# Substitutions in a minibinder against an Idiomarina DUF3293 protein

The target is a DUF3293 domain-containing protein from Idiomarina.

Target sequence: MDKQLMQAYQATNYVIDTQPPVTVRIGQSARALLKSATAIRSLSIITGYNPRSHRVSDAVNAAAHQRLRTAIHAVPGADIMATSVAQDPNQQWPDERGFLVANLSMEALSVLARGFDQHAVVWMPAPEFIAEVVVVDSSIA

Starting binder sequence: PPLTPEEEREYVLRSLVASLDILYYYAGERSREELERRMRRIVEEAREEFRDDPEGFREYRERVRERVDDEEFLELFLEIARE

Predicted complex (target, then binder):
Amino acid sequence: MDKQLMQAYQATNYVIDTQPPVTVRIGQSARALLKSATAIRSLSIITGYNPRSHRVSDAVNAAAHQRLRTAIHAVPGADIMATSVAQDPNQQWPDERGFLVANLSMEALSVLARGFDQHAVVWMPAPEFIAEVVVVDSSIA
Amino acid sequence: PPLTPEEEREYVLRSLVASLDILYYYAGERSREELERRMRRIVEEAREEFRDDPEGFREYRERVRERVDDEEFLELFLEIARE
């Protein structure tokens, strides 16, 4: 992973559209997002916006967002809990919409991220649900 | 730097194929009825995307044909994705 790209992920505010909203940051626990009495094995954040960190038109981003929703629904046992917005606090990059998803395996996340040309995903496994950046496809050129 | 229109088209095509790849990867964990229902949804998204681009839809079909080696899955896909 490029050092600058890793720093960008670490600086990002991942705003989850729960009530009230919850902001997730790399290195922090996402346990505040857990509903009571649920058997959640992992949380993850994934986007279809701006493949390989290149801007695309708003129409392409919106369509990719919908396609990503459909792809996640094709994974047995996965549960879209909320939408997310990745916000650059330095305002050097536009907001990117994505999904907070329960119970995706790392394998499923890898297939999804590769299909949507994403460098990495946010992975928050049980029991601590600490958010970490996981590089998924370093071979994207 | 933004993608060119050609690169955007390639991304659209790849992301549509990715939805089908996920369904194929998990095909054995679903009933036949549920598999077919989800496949129709995915193919409908591809039809909408290539509504005015029949060559694009044809290319989508060929990429799926190249990636799927299960005969029953492919036959179902080709029926649903017929032009």

All structures and outcomes here are computed predictions, with no binding measured.

## Design 1: E49→K

The model predicts that E49→K greatly weakens the interface. In the binder's second helix, E49 forms a salt bridge with target R67. Lysine puts a positive charge beside that arginine, probably turning attraction into repulsion, and binder E45 also loses its packing against target T70. The starting sequence remains the working design.

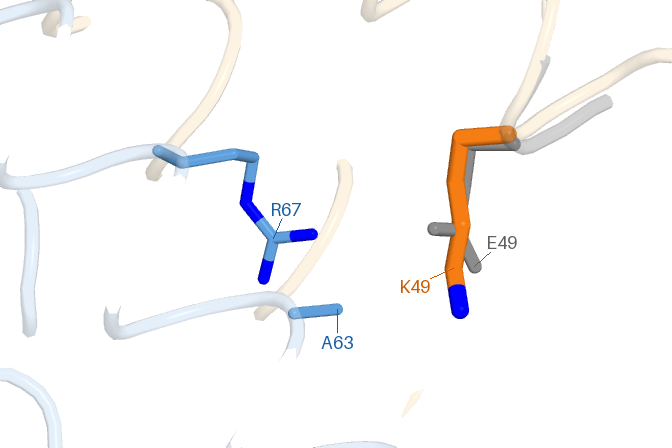
E49→K beside target A63 and R67, with the old side chain in gray, the new one in orange and target residues in blue. These views use one predicted model apiece and draw its polar contacts as dashes; the text goes by what most predictions agree on, which may be fewer bonds.

## Design 2: S15→V and S19→W

Against the working design, S15→V with S19→W is predicted to bind far more weakly. Both sit in the binder's first helix. Valine keeps the contact with target F116 but replaces a hydrogen bond to R67 with packing. Tryptophan extends beyond target A71 to R67 and T70, while binder I22 loses target A74 and V75. The missing hydrogen bond or the added bulk could be responsible, and neither substitution is kept.

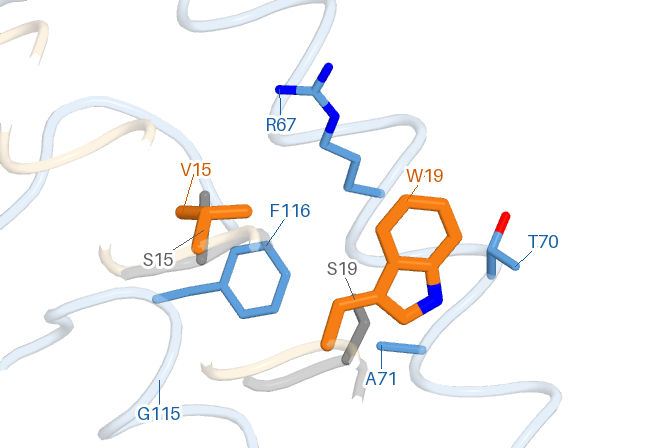
S15→V and S19→W with target R67, T70, A71, G115 and F116.

## Design 3: P1→M and L16→F

The binder with P1→M and L16→F is a weaker predicted hit than the working design. At its N-terminus, methionine gives up proline's packing and backbone hydrogen bond with target H54. In the first helix, phenylalanine rests against target R67 as leucine does, but the salt bridge from binder E49 to R67 disappears. Either loss may matter, and the pair is dropped.

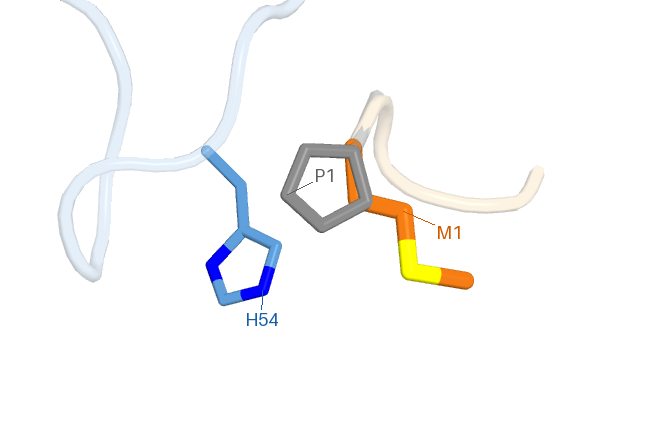
P1→M beside target H54.

## Design 4: Y26→Q and E49→A

Predicted binding by the Y26→Q, E49→A variant falls far behind that of the working design. Late in the first helix, glutamine retains tyrosine's contact with target P76 but not V75. Alanine cannot pair with target R67 and makes no stable contact. Nonpolar packing and a salt bridge are lost together, so their costs cannot be separated. Both substitutions are discarded.

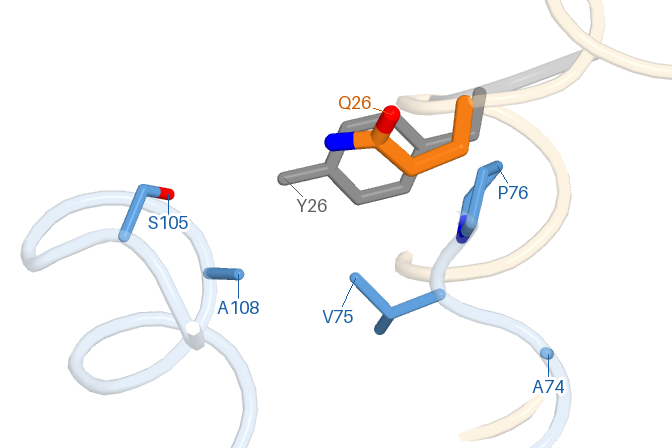
Y26→Q among target A74, V75, P76, S105 and A108.

## Design 5: P1→S and E45→L

In the model, P1→S with E45→L leaves the interface about as strong as before. Serine preserves the backbone hydrogen bond to target H54. In the second helix, leucine loses glutamate's hydrogen bond to target T70 but lies against both T70 and R67, suggesting that packing can stand in for that bond. The working design is unchanged.

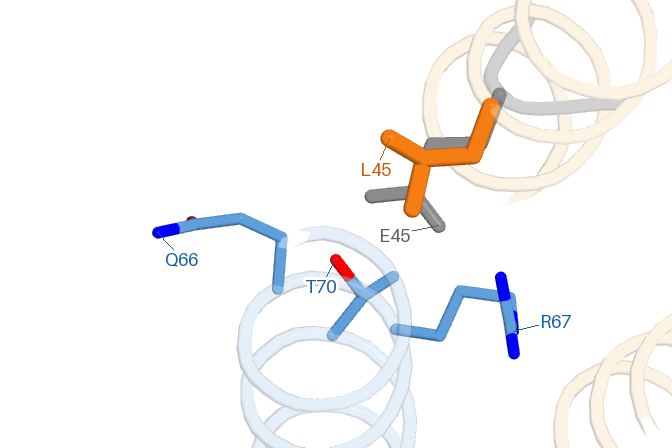
E45→L near target Q66, R67 and T70.

## Design 6: Y11→F

Compared with the working design, Y11→F is about equivalent in predicted binding. Removing the hydroxyl from this first-helix residue removes a hydrogen bond to the backbone of target G48, while the ring still sits among target P51, V60, A64, F116 and D117. The ring therefore seems to matter more than the hydroxyl. Tyrosine stays.

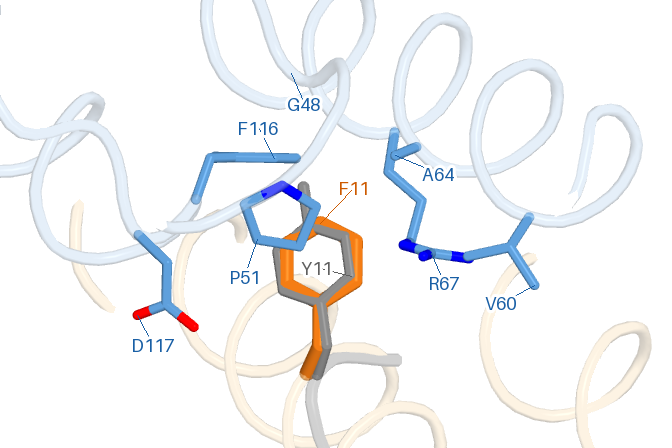
Y11→F surrounded by target G48, P51, V60, A64, F116 and D117.

## Design 7: P2→D and I22→L

The binder carrying P2→D and I22→L is a stronger predicted hit than the working design. In the first helix, leucine keeps target V75, V111 and L112 and exchanges A74 for A71 and A108. Branching farther from the backbone may fit this nonpolar patch better. In the N-terminal loop, aspartate only grazes target H54 and R55, whereas proline lies against R55.

Elsewhere, binder S15 gains a backbone hydrogen bond with target G115, while binder L3 and E8 lose hydrogen bonds to target R55 and S57. Neither substitution can be credited alone, and both enter the working design.

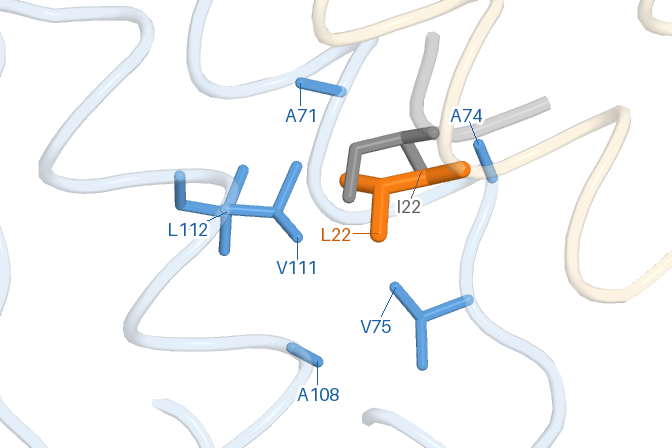
I22→L against target A71, A74, V75, A108, V111 and L112.

## Design 8: R30→Y and E49→L

Modelled binding by the R30→Y, E49→L variant trails that of the working design. In the loop after the first helix, tyrosine retains arginine's contact with target P76 and its hydrogen bond to the A74 backbone, but not the bond to H73. Leucine touches target R67 without pairing with its charge. These polar losses plausibly explain the decline, and neither substitution is adopted.

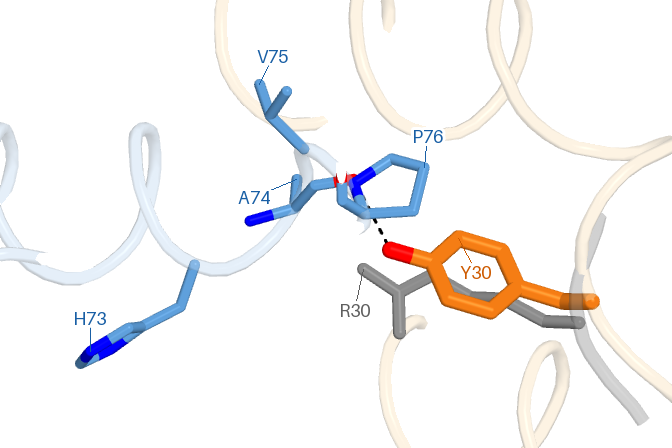
R30→Y beside target H73, A74, V75 and P76.

## Design 9: E49→Q

The model indicates that E49→Q weakens the interface. Glutamine is close to glutamate in size and hydrogen-bonds to target R67, but the salt bridge and packing are gone. This conservative change suggests that the negative charge itself is valuable here. E49 is retained.

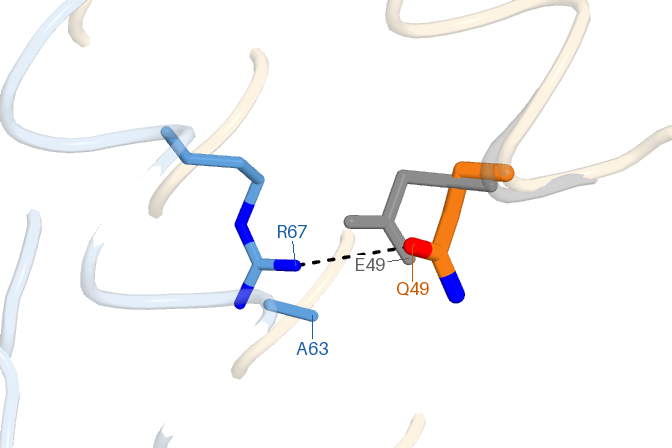
E49→Q near target A63 and R67.

## Design 10: S15→E

Relative to the working design, S15→E gives weaker predicted binding. Serine hydrogen-bonds to target R67, and its backbone bonds to target G115. Glutamate forms a salt bridge with R67 and contacts target A64 and F116, but loses the G115 bond. The longer, charged side chain may sit poorly in this partly nonpolar site despite the new ion pair. It is not kept.

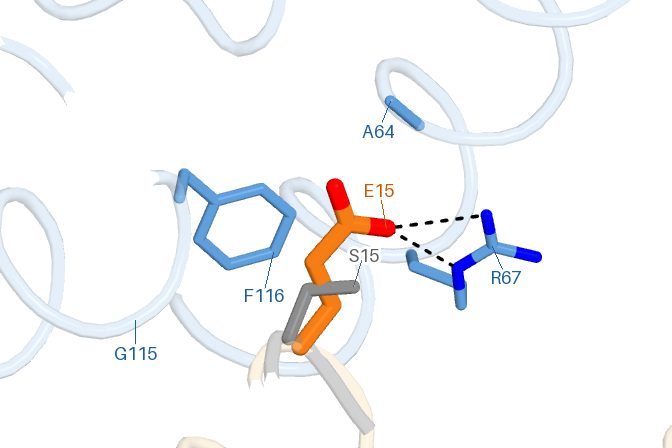
S15→E among target A64, R67, G115 and F116.

## Design 11: E7→Y and S15→D

With E7→Y and S15→D, the binder is a far weaker predicted hit than the working design. It cannot be placed reliably on the target, so its new contacts are unknown. Tyrosine removes the charge that E7, in the first helix, uses to pair with target R52, and aspartate adds a charge where serine meets target F116. Either could be harmful, and both are rejected.

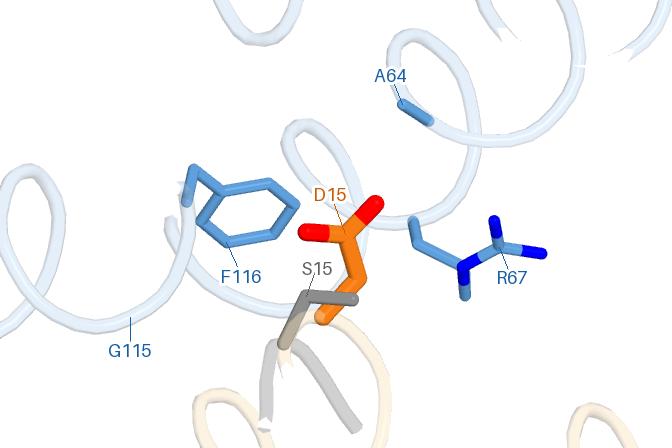
S15→D with target A64, R67, G115 and F116.

## Design 12: E7→D

Computed binding by the E7→D variant resembles that of the working design. The shorter acid still forms the salt bridge with target R52. Binder Y25 loses its contacts with target E107 at no evident cost, which suggests they contribute little. The working design keeps E7.

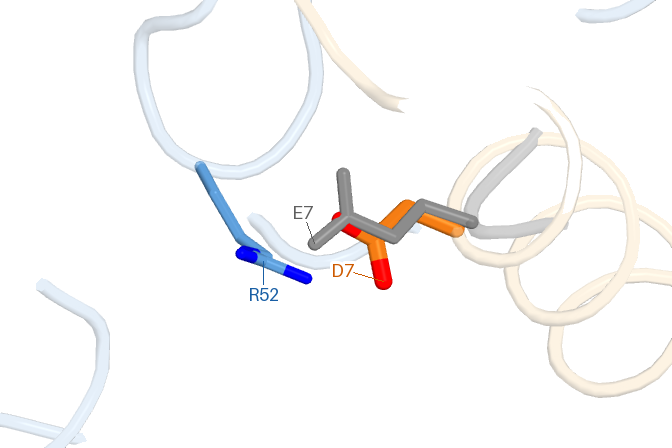
E7→D beside target R52.

## Design 13: D2→P and Y26→I

According to the model, D2→P with Y26→I weakens the interface sharply. Restoring proline is accompanied by the return of starting contacts from binder L3 and E8 to target R55, V56 and S57. Isoleucine touches target A74 and P76 but loses V75, as glutamine does in design 4. An aromatic ring may cover this surface better, although neither design isolates position 26. The pair is set aside.

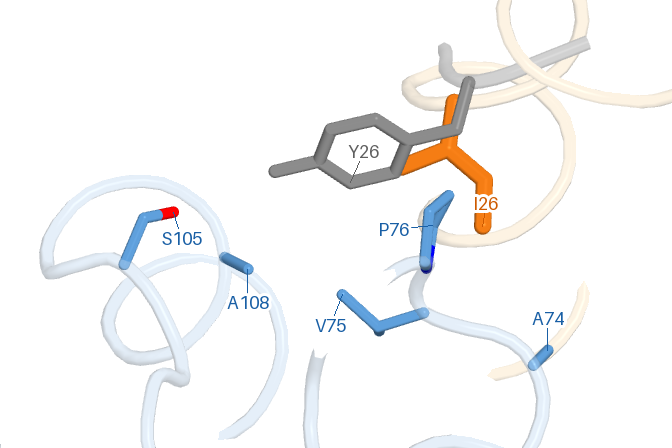
Y26→I among target A74, V75, P76, S105 and A108.

## Design 14: V12→E and E49→M

Set against the working design, V12→E with E49→M is predicted to bind more weakly. Both new side chains lie against target R67, like those they replace. Methionine cannot form the salt bridge, however, and the new glutamate in the first helix does not take it over. An acid near R67 apparently also needs suitable geometry. Neither substitution is carried forward.

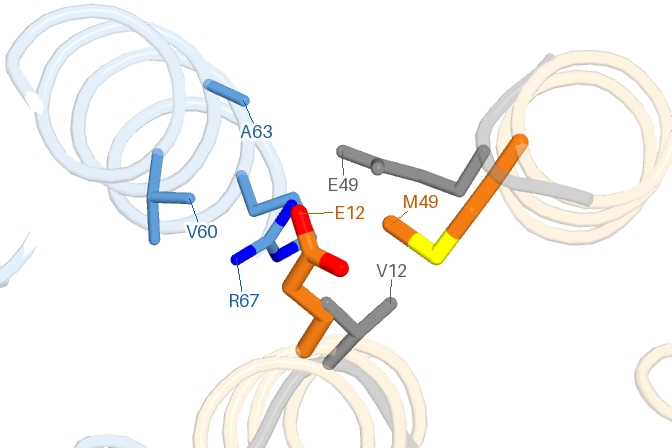
V12→E and E49→M with target V60, A63 and R67.

## Design 15: A18→P and R30→V

The binder bearing A18→P and R30→V is a much weaker predicted hit than the working design. No dependable arrangement of the complex emerges. Binder A18 only brushes target V111 and G115, but it lies within the first helix, which proline could distort. Valine lacks the reach and hydrogen-bond donors that arginine offers the backbone of target H73 and A74. Both explanations are tentative, and the working design stands.

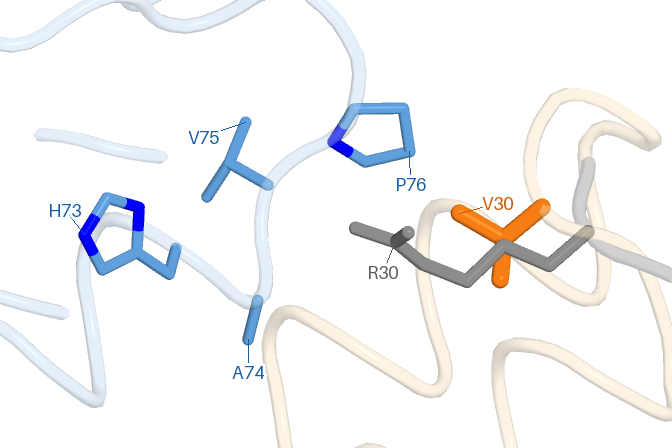
R30→V near target H73, A74, V75 and P76, with the variant superimposed on the earlier design's pose.

## Design 16: S15→N

Predicted binding by the S15→N variant surpasses that of the working design. Asparagine preserves serine's contacts with target R67, G115 and F116, and adds packing against R67 and a side-chain hydrogen bond to the G115 backbone. Its compact, neutral amide can both accept and donate hydrogen bonds, which may explain its advantage over glutamate. Binder D2 and S19 also gain bonds to the backbone of target S57 and A71, respectively. N15 joins the working design.

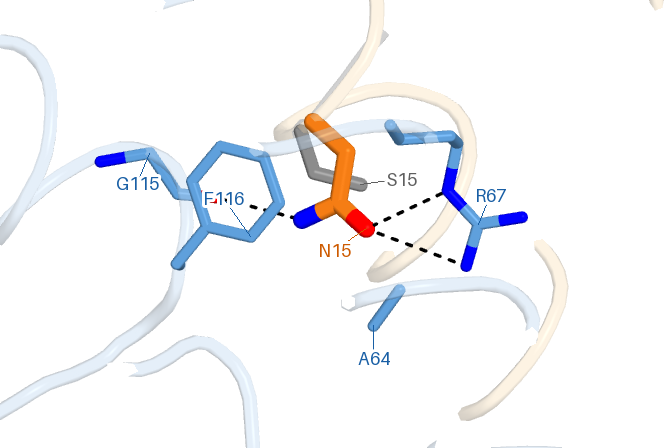
S15→N among target A64, R67, G115 and F116.

## Design 17: L22→M and E49→T

The model finds that L22→M with E49→T greatly weakens the interface. Methionine touches the same nonpolar target residues as leucine, whereas threonine scarcely reaches target R67 and forms no salt bridge. Binder N15 also loses its side-chain bond to target G115. The missing charge is a likely contributor, but a cost from the more flexible methionine cannot be excluded. Both are dropped.

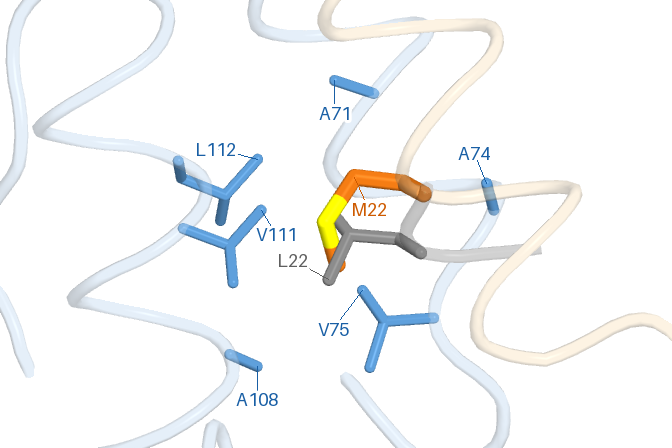
L22→M against target A71, V75, A108, V111 and L112.

## Design 18: R14→Y and E49→Q

Versus the working design, R14→Y with E49→Q is far weaker in predicted binding. The modelled placement is too uncertain to assign contacts. In the working design, R14 in the first helix pairs with target D117 and hydrogen-bonds to the target R114 backbone. E49→Q alone costs less in design 9, so losing R14 probably adds to the damage, although the background sequences differ. Neither is retained.

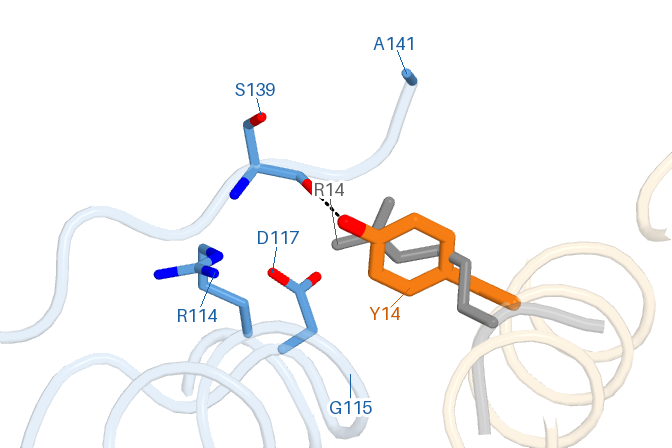
R14→Y near target R114, G115 and D117.

## Design 19: V12→A and L16→F

The binder with V12→A and L16→F is a stronger predicted hit than the working design. These positions lie one turn apart on the first helix. Alanine largely withdraws from target R67, while phenylalanine takes over leucine's packing against it. Binder Y11 and R30 gain hydrogen bonds to the backbone of target F116 and H73, respectively, though binder N15 loses its backbone bond with target G115.

Unlike design 3, which also contains F16, this design preserves the salt bridge from binder E49 to target R67. Alanine may make room for the ring, but neither substitution is tested alone. Both are kept.

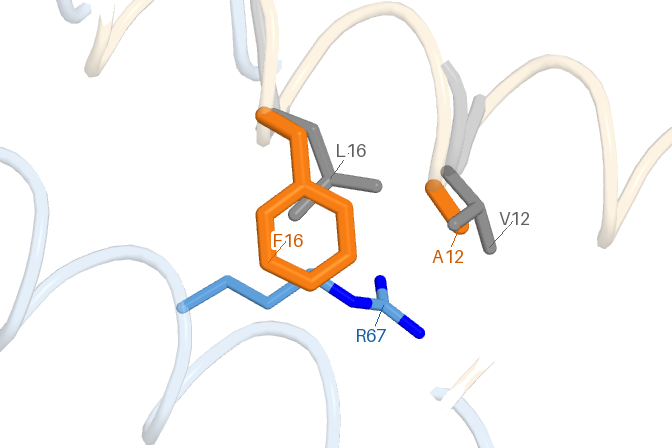
V12→A and L16→F beside target R67.

## The resulting binder

Design 19 is the best overall, with far stronger predicted binding than the start. It carries P2→D, V12→A, S15→N, L16→F and I22→L.

Final binder sequence: PDLTPEEEREYALRNFVASLDLLYYYAGERSREELERRMRRIVEEAREEFRDDPEGFREYRERVRERVDDEEFLELFLEIARE

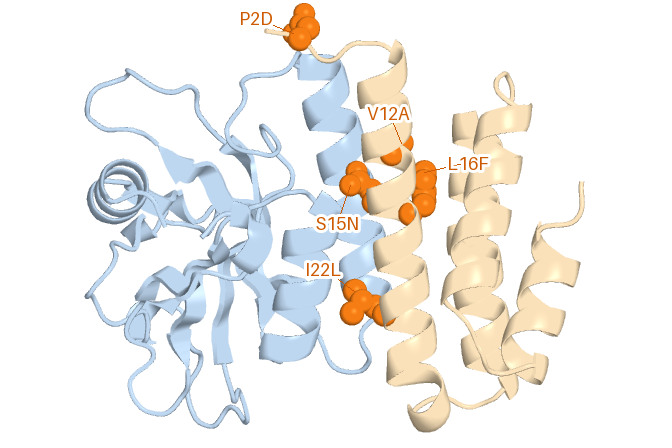
The final complex, with the target in pale blue, the binder in pale orange and side chains that differ from the start as orange spheres.

## What the target wants from a binder

The predictions favor surrounding target R67 with an acid at binder position 49 and a small, neutral hydrogen-bonding residue at 15, best of all asparagine. Phenylalanine at 16 is favored in combination with alanine at 12. Nonpolar contact comes from an aromatic ring at binder 11 near target P51 and F116, leucine at 22 against target V75, V111 and L112, and tyrosine at 26 over target V75 and P76. The evidence for 22 and 26 comes from paired substitutions, as does that for keeping binder R14 opposite target D117 and binder R30 at the backbone of target H73 and A74.

On the binder, the model tolerates either acid at 7, phenylalanine at 11, and serine at 1 together with leucine at 45. It disfavors every design that replaces E49, as well as those with an acid at 15, valine at 15 with tryptophan at 19, or proline at 18 with valine at 30.